# Exploring side-chain swaps in a nanobody against a toxin

The target is a toxin, or possibly one domain of it: MNYFLHFLCYSNKKHYICNIKREASMKYSELHRKLRKAGCYPTNRVIAGHPEWYSPLTGKYFPTSHHEKQEVASGTLRKIYRDAGL

The starting binder is a nanobody (VHH): QVQLVESGGGSVQAGGSLRLSCAASGVTGSISGMGWFRQAPGKQREFVAAIRWDSGRTYYADSVKGRFTITRDNAKNTMYLQMDSLKPEDTAVYYCNALVYSDSVGISLYWGQGTQVTVSS

A model of the two together, with the target as the first chain:
Amino acid sequence: MNYFLHFLCYSNKKHYICNIKREASMKYSELHRKLRKAGCYPTNRVIAGHPEWYSPLTGKYFPTSHHEKQEVASGTLRKIYRDAGL
Amino acid sequence: QVQLVESGGGSVQAGGSLRLSCAASGVTGSISGMGWFRQAPGKQREFVAAIRWDSGRTYYADSVKGRFTITRDNAKNTMYLQMDSLKPEDTAVYYCNALVYSDSVGISLYWGQGTQVTVSS
Repeated sequence: MNYFLHFLCYSNKKHYICNIKREASMKYSELHRKLRKAGCYPTNRVIAGHPEWYSPLTGKYFPTSHHEKQEVASGTLRKIYRDAGL
Repeated sequence: QVQLVESGGGSVQAGGSLRLSCAASGVTGSISGMGWFRQAPGKQREFVAAIRWDSGRTYYADSVKGRFTITRDNAKNTMYLQMDSLKPEDTAVYYCNALVYSDSVGISLYWGQGTQVTVSS
């Protein structure tokens, strides 16, 4: 999970430094690096048209993407974090 | 050398509770996460619960959500599994595992020897 900036908008302050934020985006290259650091690895199989990975911690298989420069959709990122045990 | 020792297994009646412990010793690097798997006779080993060591974030198999609670004590390198509302289908050998990081080898996976849990109807 990327860091989450919570912005505060105060009536007496410049609201504009508030991050709206939005969840920070993460590319598949960064996701794969975090997965490897957590002990996960690709199995070289395909699941639903995507590269399959495995988490030894949770015993779960889950799909990622070969498109390393694409951003991971937030719902996909949450599911992968849950399945991988991030 | 890393060793994992499970304890707390035993026999209980359905609806009862048990608390399993898994203590890690010989850790020279850092624990990345720990978890519980179980294996019933004639079945494949299946995931039960896991905890990521730094964040304390927990993960559960659907079959145990709401009944089992995994916790950790970082100071003791020990993980716990509180098992409530036990059912006969929870009968299995329960294994702990640990992912351990070290500079020399990266991530390594270790398993305990297992502890028997038996739930009678």

Residues are numbered sequentially along each chain, without an antibody numbering scheme. All structures and binding outcomes here are computational estimates, and none has been measured.

The site spans three parts of the toxin: a helix end and adjoining loop at R36 to Y41, the stretch from P56 to G59, and the terminal G85 and L86. Initially, binder I107 meets the first, while binder F37, F47, A50, L99 and L109 gather around the second. Binder R52, R57 and Y59 hydrogen-bond to the backbone of the third.

Each step alters the parent sequence, meaning the best design so far. Swaps are always in the binder.

## Step 1: Y59→N + L99→A

With Y59→N + L99→A, predicted binding is much weaker. In the parent sequence, Y59 in CDR2 rests on toxin G85 and hydrogen-bonds to the L86 backbone, while L99 in CDR3 covers toxin P56 and L57. Both swaps remove packing surface, a plausible cost, but the variant has no reliable pose to inspect.

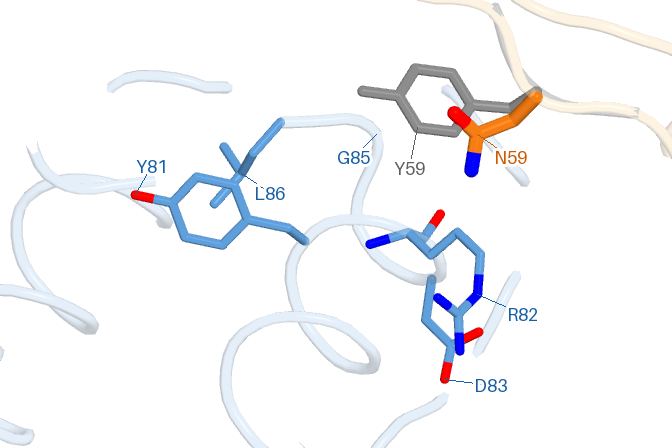
Y59→N overlaid on the parent pose near toxin Y81, G85 and L86, with the old side chain gray, the new one orange and target residues blue. Here and below, any dashes link polar atoms that lie close in one sampled model; some don't hold up in repeat predictions, and the text doesn't count them.

## Step 2: Y59→F

Y59→F leaves predicted binding about the same, and the parent sequence stays. Phenylalanine lacks the hydroxyl that bonds to the toxin's L86 backbone, but its ring lies against G85 and L86. Binder R57 also settles against toxin L86. The hydrogen bond appears dispensable when an aromatic ring remains.

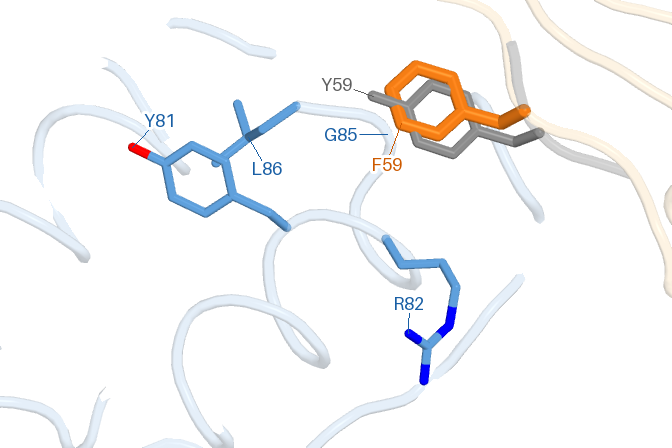
Y59→F beside toxin Y81, R82, G85 and L86.

## Step 3: R52→K + L99→Y

The pair R52→K + L99→Y ranks far lower. R52 in CDR2 originally touches toxin A38 and hydrogen-bonds to the G85 backbone. Lysine keeps the charge with less reach, and tyrosine may crowd toxin P56 and L57 where leucine fits. Without a dependable model of the complex, either explanation remains possible.

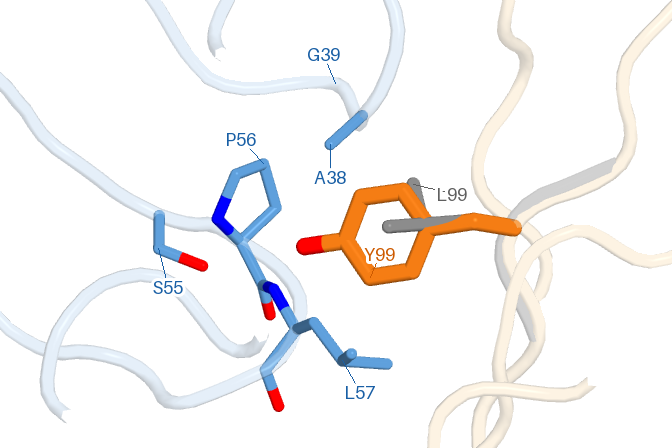
L99→Y superimposed on the parent pose, among toxin A38, G39, P56 and L57.

## Step 4: D103→E + L109→H

D103→E + L109→H, both in CDR3, is expected to enhance affinity. Binder residue 109 leaves toxin P56 for G39 and Y41, where a flat, polar ring may suit the backbone and aromatic surface. Position 103 has no lasting target contact before or after, so histidine is the likelier contributor, though the swaps are not tested separately.

The framework contacts also shift: binder F37 trades toxin L57, T58 and G59 for P56, while binder F47 picks up toxin L57 and G59. Both swaps enter the parent sequence.

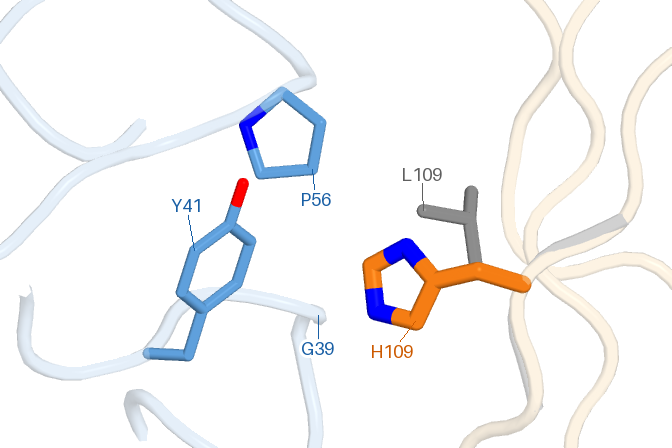
L109→H near toxin G39, Y41 and P56, with the previous binder overlaid on the new pose.

## Step 5: Y59→L + Y101→W

Predicted binding is far weaker after Y59→L + Y101→W. In the updated parent sequence, Y59 spans toxin L57, T58 and G85 and bonds to the G85 backbone, while Y101 in CDR3 leans on toxin K37. The variant cannot be placed reliably. Losing a flat ring at 59 or enlarging the one at 101 could be responsible.

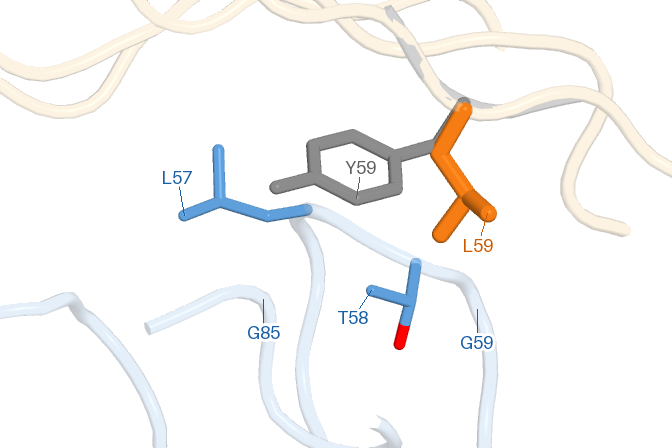
Y59→L on the parent pose, with toxin L57, T58, G59 and G85.

## Step 6: W53→I + H109→P

A binder carrying W53→I + H109→P is predicted to bind much worse, and its placement is uncertain. Proline removes the histidine that meets toxin G39 and Y41 and constrains the backbone. Binder W53 has no persistent target contact, although it might support the shape of CDR2.

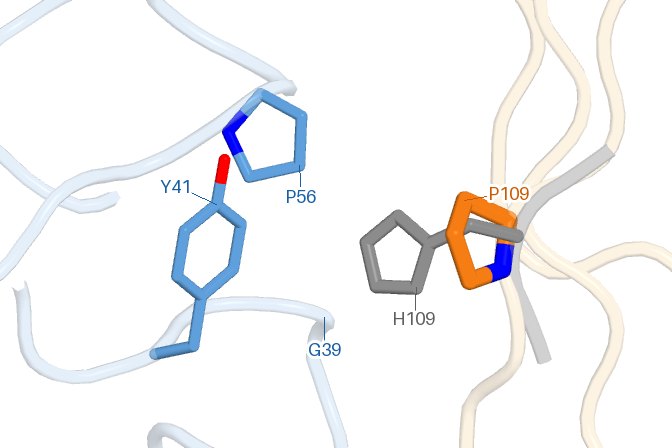
H109→P set into the parent pose beside toxin G39, Y41 and P56.

## Step 7: R52→H + Y101→D

R52→H + Y101→D is expected to reduce affinity sharply. In the parent sequence, R52 now lies along toxin L57 while bonding to the G85 backbone, a span histidine may be too short to cover. Aspartate could in principle pair with toxin K37, but it gives up tyrosine's broad surface. No convincing pose emerges.

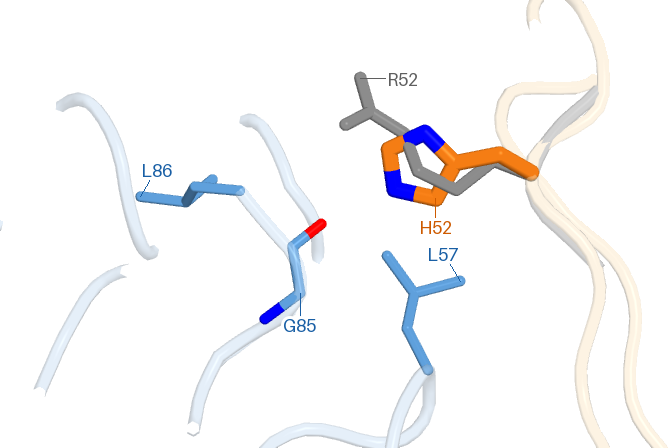
R52→H overlaid on the parent pose near toxin L57, G85 and L86.

## Step 8: Y101→F + I107→E

Combining Y101→F + I107→E makes predicted binding much weaker and leaves the complex unresolved. Both CDR3 residues touch toxin K37 in the parent sequence, and I107 also meets toxin G39. Phenylalanine loses only a hydroxyl, whereas glutamate puts a charge where a hydrophobic side chain sat. The latter seems more disruptive, but its effect is not isolated.

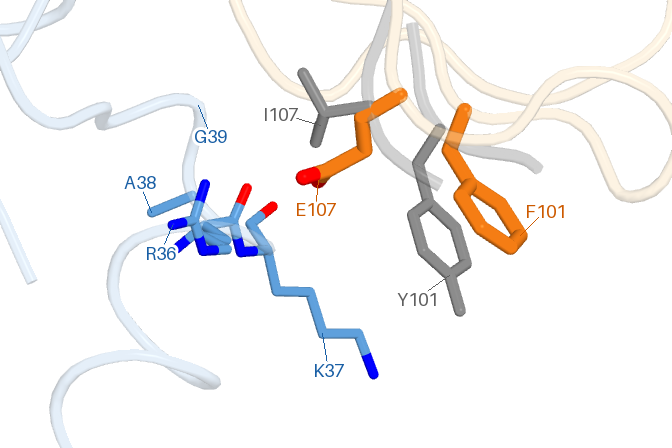
Y101→F + I107→E on the parent pose, alongside toxin R36, K37, A38 and G39.

## Step 9: A50→L

On its own, A50→L ranks far lower. The small methyl group of A50 in CDR2 sits directly against toxin L57. Leucine probably needs more room than this spot offers, although there is no trustworthy pose to confirm a clash.

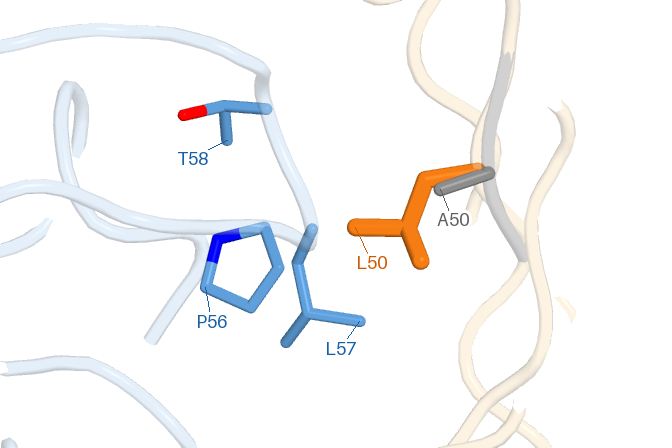
A50→L superimposed on the parent pose by toxin P56, L57 and T58.

## Step 10: R52→K + Y101→R

R52→K + Y101→R is predicted to bind far worse, with no well-defined complex. Lysine may not reproduce arginine's contacts with toxin L57 and G85. Meanwhile, arginine at 101 replaces the ring against toxin K37 with a positive charge that could repel it.

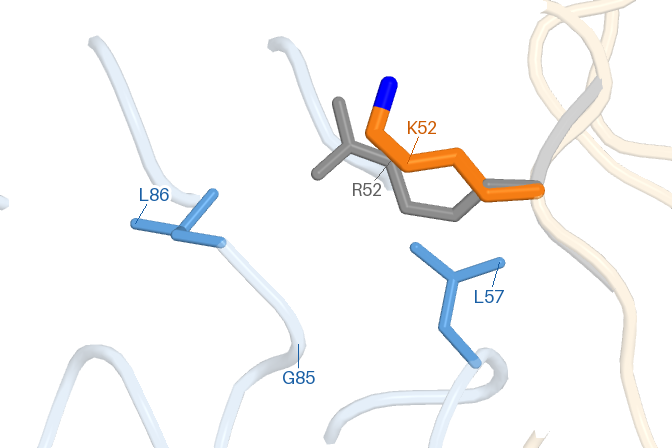
R52→K in the parent pose, next to toxin L57, G85 and L86.

## Step 11: R52→G + L99→Q

Expected affinity drops steeply with R52→G + L99→Q. Glycine removes the whole side chain that reaches toxin L57 and G85, and glutamine brings a polar amide toward toxin P56 and L57. The modelled arrangement is uncertain, and the pair cannot show whether position 99 needs to be hydrophobic.

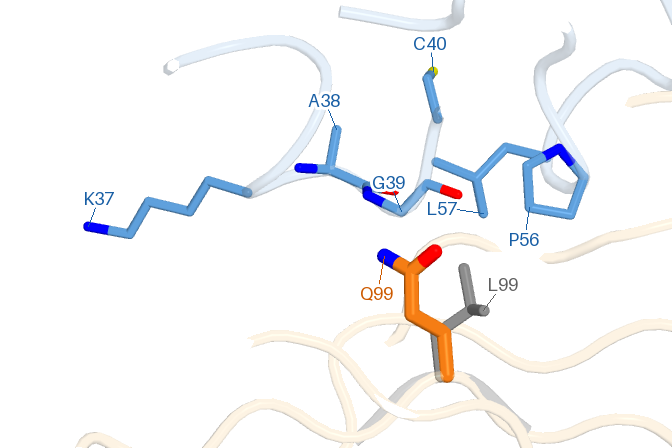
L99→Q overlaid on the parent pose amid toxin A38, G39, P56 and L57.

## Step 12: I51→V + L99→S

Predicted binding is stronger with I51→V + L99→S. Position 51 in CDR2 only grazes toxin L57 with either side chain. Serine at 99 gives up leucine's packing against toxin P56 and L57 and merely brushes G39 and P56.

The gains appear elsewhere. Binder S32 hydrogen-bonds to the toxin's K37 backbone and touches A38, and binder H109 bonds to the toxin's G39 backbone, although binder I107 loses toxin K37. A smaller residue at 99 may let its neighbours settle closer to the helix end, but valine could contribute too. Both swaps are carried forward.

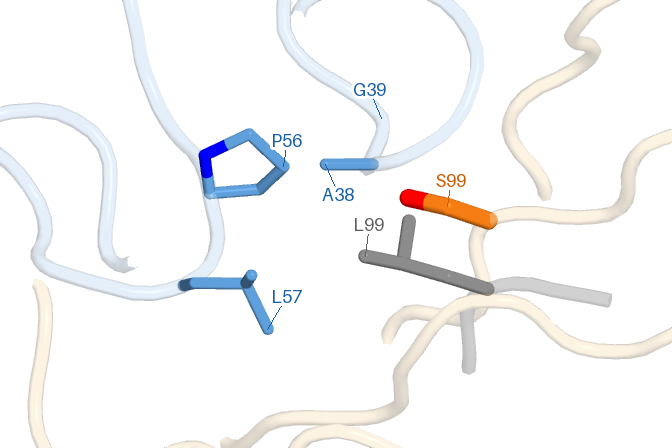
L99→S with toxin A38, G39, P56 and L57.

## Step 13: Y59→M + N97→L

Y59→M + N97→L ranks much lower and yields no credible pose. Flexible methionine replaces the ring lying across toxin L57, T58 and G85 and cannot keep its hydroxyl bond. N97 in CDR3 has only glancing contact with toxin P56, so leucine there might act through crowding or loop shape.

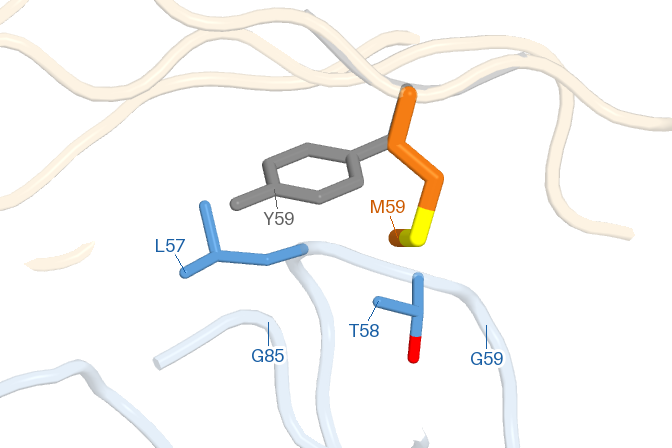
Y59→M placed on the parent pose near toxin L57, T58, G59 and G85.

## Step 14: S32→G

The single swap S32→G is expected to reduce affinity greatly. In the parent sequence, this CDR1 serine bonds to the toxin's K37 backbone and rests on A38. Glycine removes the side chain and may loosen the loop. The variant's pose is unreliable, but the result suggests that this small polar contact matters.

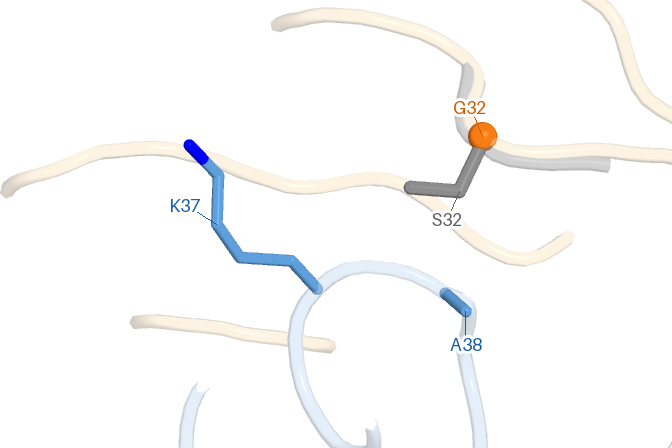
S32→G on the parent pose, facing toxin K37 and A38.

## Step 15: S99→L + H109→L

Restoring two starting residues through S99→L + H109→L makes predicted binding far weaker. Both leucines regain toxin P56, and L99 also meets toxin L57, but position 109 loses toxin G39 and Y41. Binder S32 releases toxin K37 and A38, and binder F37 moves from toxin P56 to G59. Binder R52 gains packing and a backbone hydrogen bond at toxin A38, apparently too little to compensate.

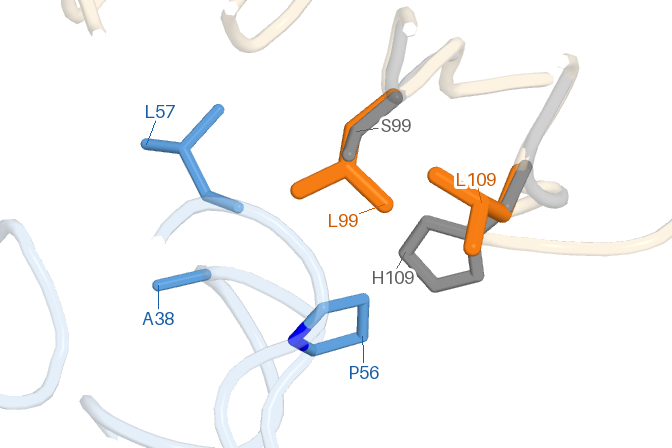
S99→L + H109→L near toxin A38, P56 and L57, with the parent binder overlaid on the new pose.

## Step 16: Y101→L + H109→W

The variant Y101→L + H109→W is predicted to bind much worse and finds no clear placement. Leucine removes the ring against toxin K37. Tryptophan may be too large to reproduce histidine's fit against toxin G39 and Y41 or its backbone hydrogen bond.

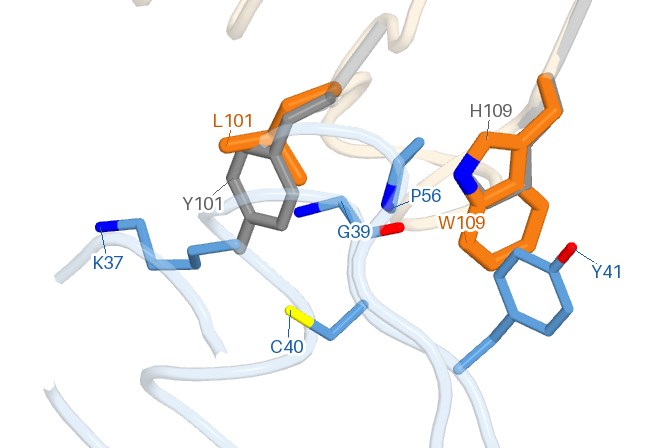
Y101→L + H109→W superimposed on the parent pose by toxin K37, G39, Y41 and P56.

## Step 17: Y59→W

With Y59→W, the nanobody is predicted to bind better. Tryptophan keeps the contacts with toxin L57, T58 and G85 while losing the hydrogen bond to the G85 backbone. Its broader ring probably covers this patch more fully, and as with phenylalanine, the hydroxyl seems unnecessary. W59 joins the parent sequence.

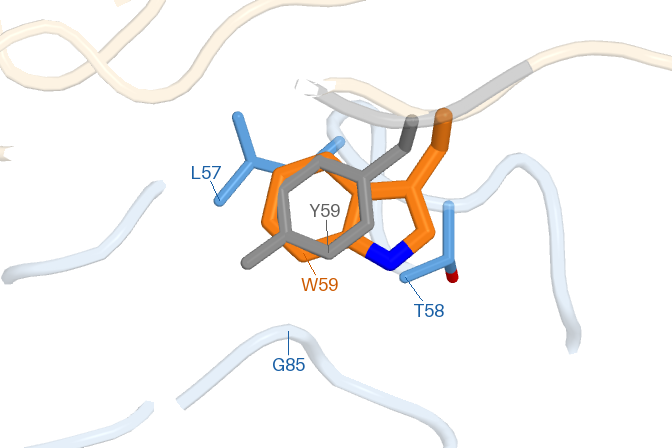
Y59→W against toxin L57, T58 and G85.

## Step 18: R52→T + R57→F

R52→T + R57→F ranks far lower, without a dependable pose. Threonine is probably too short to bridge toxin L57 and G85. Binder R57 only skims toxin L86 by now, but replacing both CDR2 arginines also removes positive charge that may complement the end of the target chain.

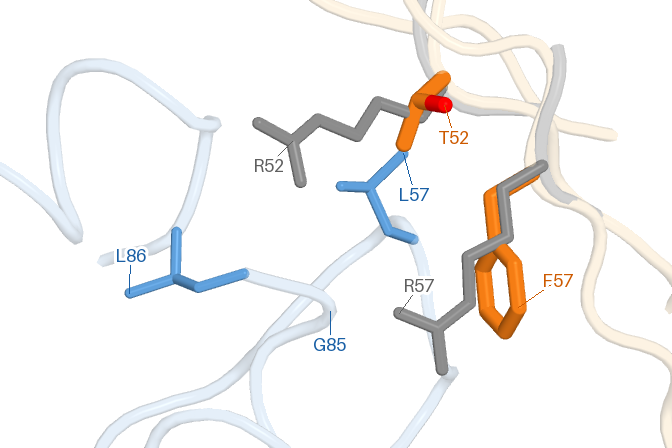
R52→T + R57→F overlaid on the parent pose near toxin L57, G85 and L86.

## Step 19: W59→Y + S99→L

Predicted binding is much weaker after the reversions W59→Y + S99→L. Tyrosine recovers its bond to the toxin's G85 backbone, and leucine again covers toxin P56 and L57. However, binder S32 loses toxin A38, and binder I107 loses toxin R36. The smaller ring and looser fit at the helix may together outweigh the restored contacts.

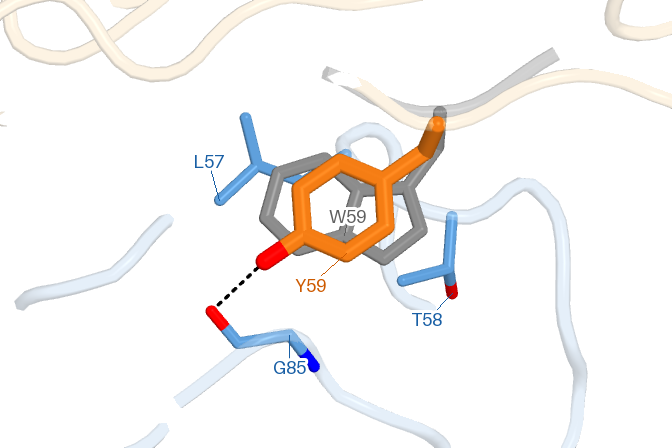
W59→Y beside toxin L57, T58 and G85.

## The final design and what the target favors

The best design overall comes from step 17: QVQLVESGGGSVQAGGSLRLSCAASGVTGSISGMGWFRQAPGKQREFVAAVRWDSGRTWYADSVKGRFTITRDNAKNTMYLQMDSLKPEDTAVYYCNASVYSESVGISHYWGQGTQVTVSS

It carries I51→V + Y59→W + L99→S + D103→E + L109→H. Its predicted binding is far stronger than that of the starting nanobody, and its interface is modelled with confidence.

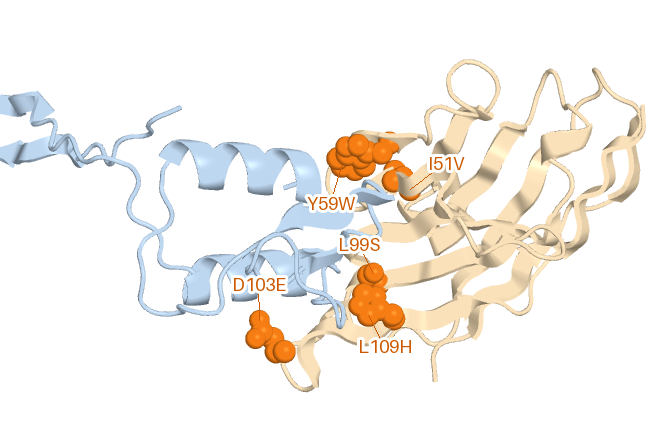
The final complex, with the toxin pale blue, the binder pale orange and side chains that differ from the start shown as orange spheres.

Around toxin P56 to G59, the predictions favor a close hydrophobic fit from binder F37, F47 and a small A50. Between toxin L57 and G85, they favor a broad aromatic ring at binder position 59, with tryptophan the best of those tried. The long, hydrogen-bonding R52 also looks worth keeping, although it is only ever replaced alongside another swap.

At toxin R36 to Y41, the favored binder offers a small hydrogen-bonding S32, an aromatic Y101, a hydrophobic I107 and a compact polar ring in H109. Serine at 99 accompanies better contact with this region, even though it contributes little contact itself.

The clearest things to avoid are leucine's bulk at binder position 50 and glycine at 32. Paired swaps also argue, less directly, against nonaromatic residues at 59, charges at 101 or 107, a return to leucine at 99, and leucine, proline or tryptophan at 109.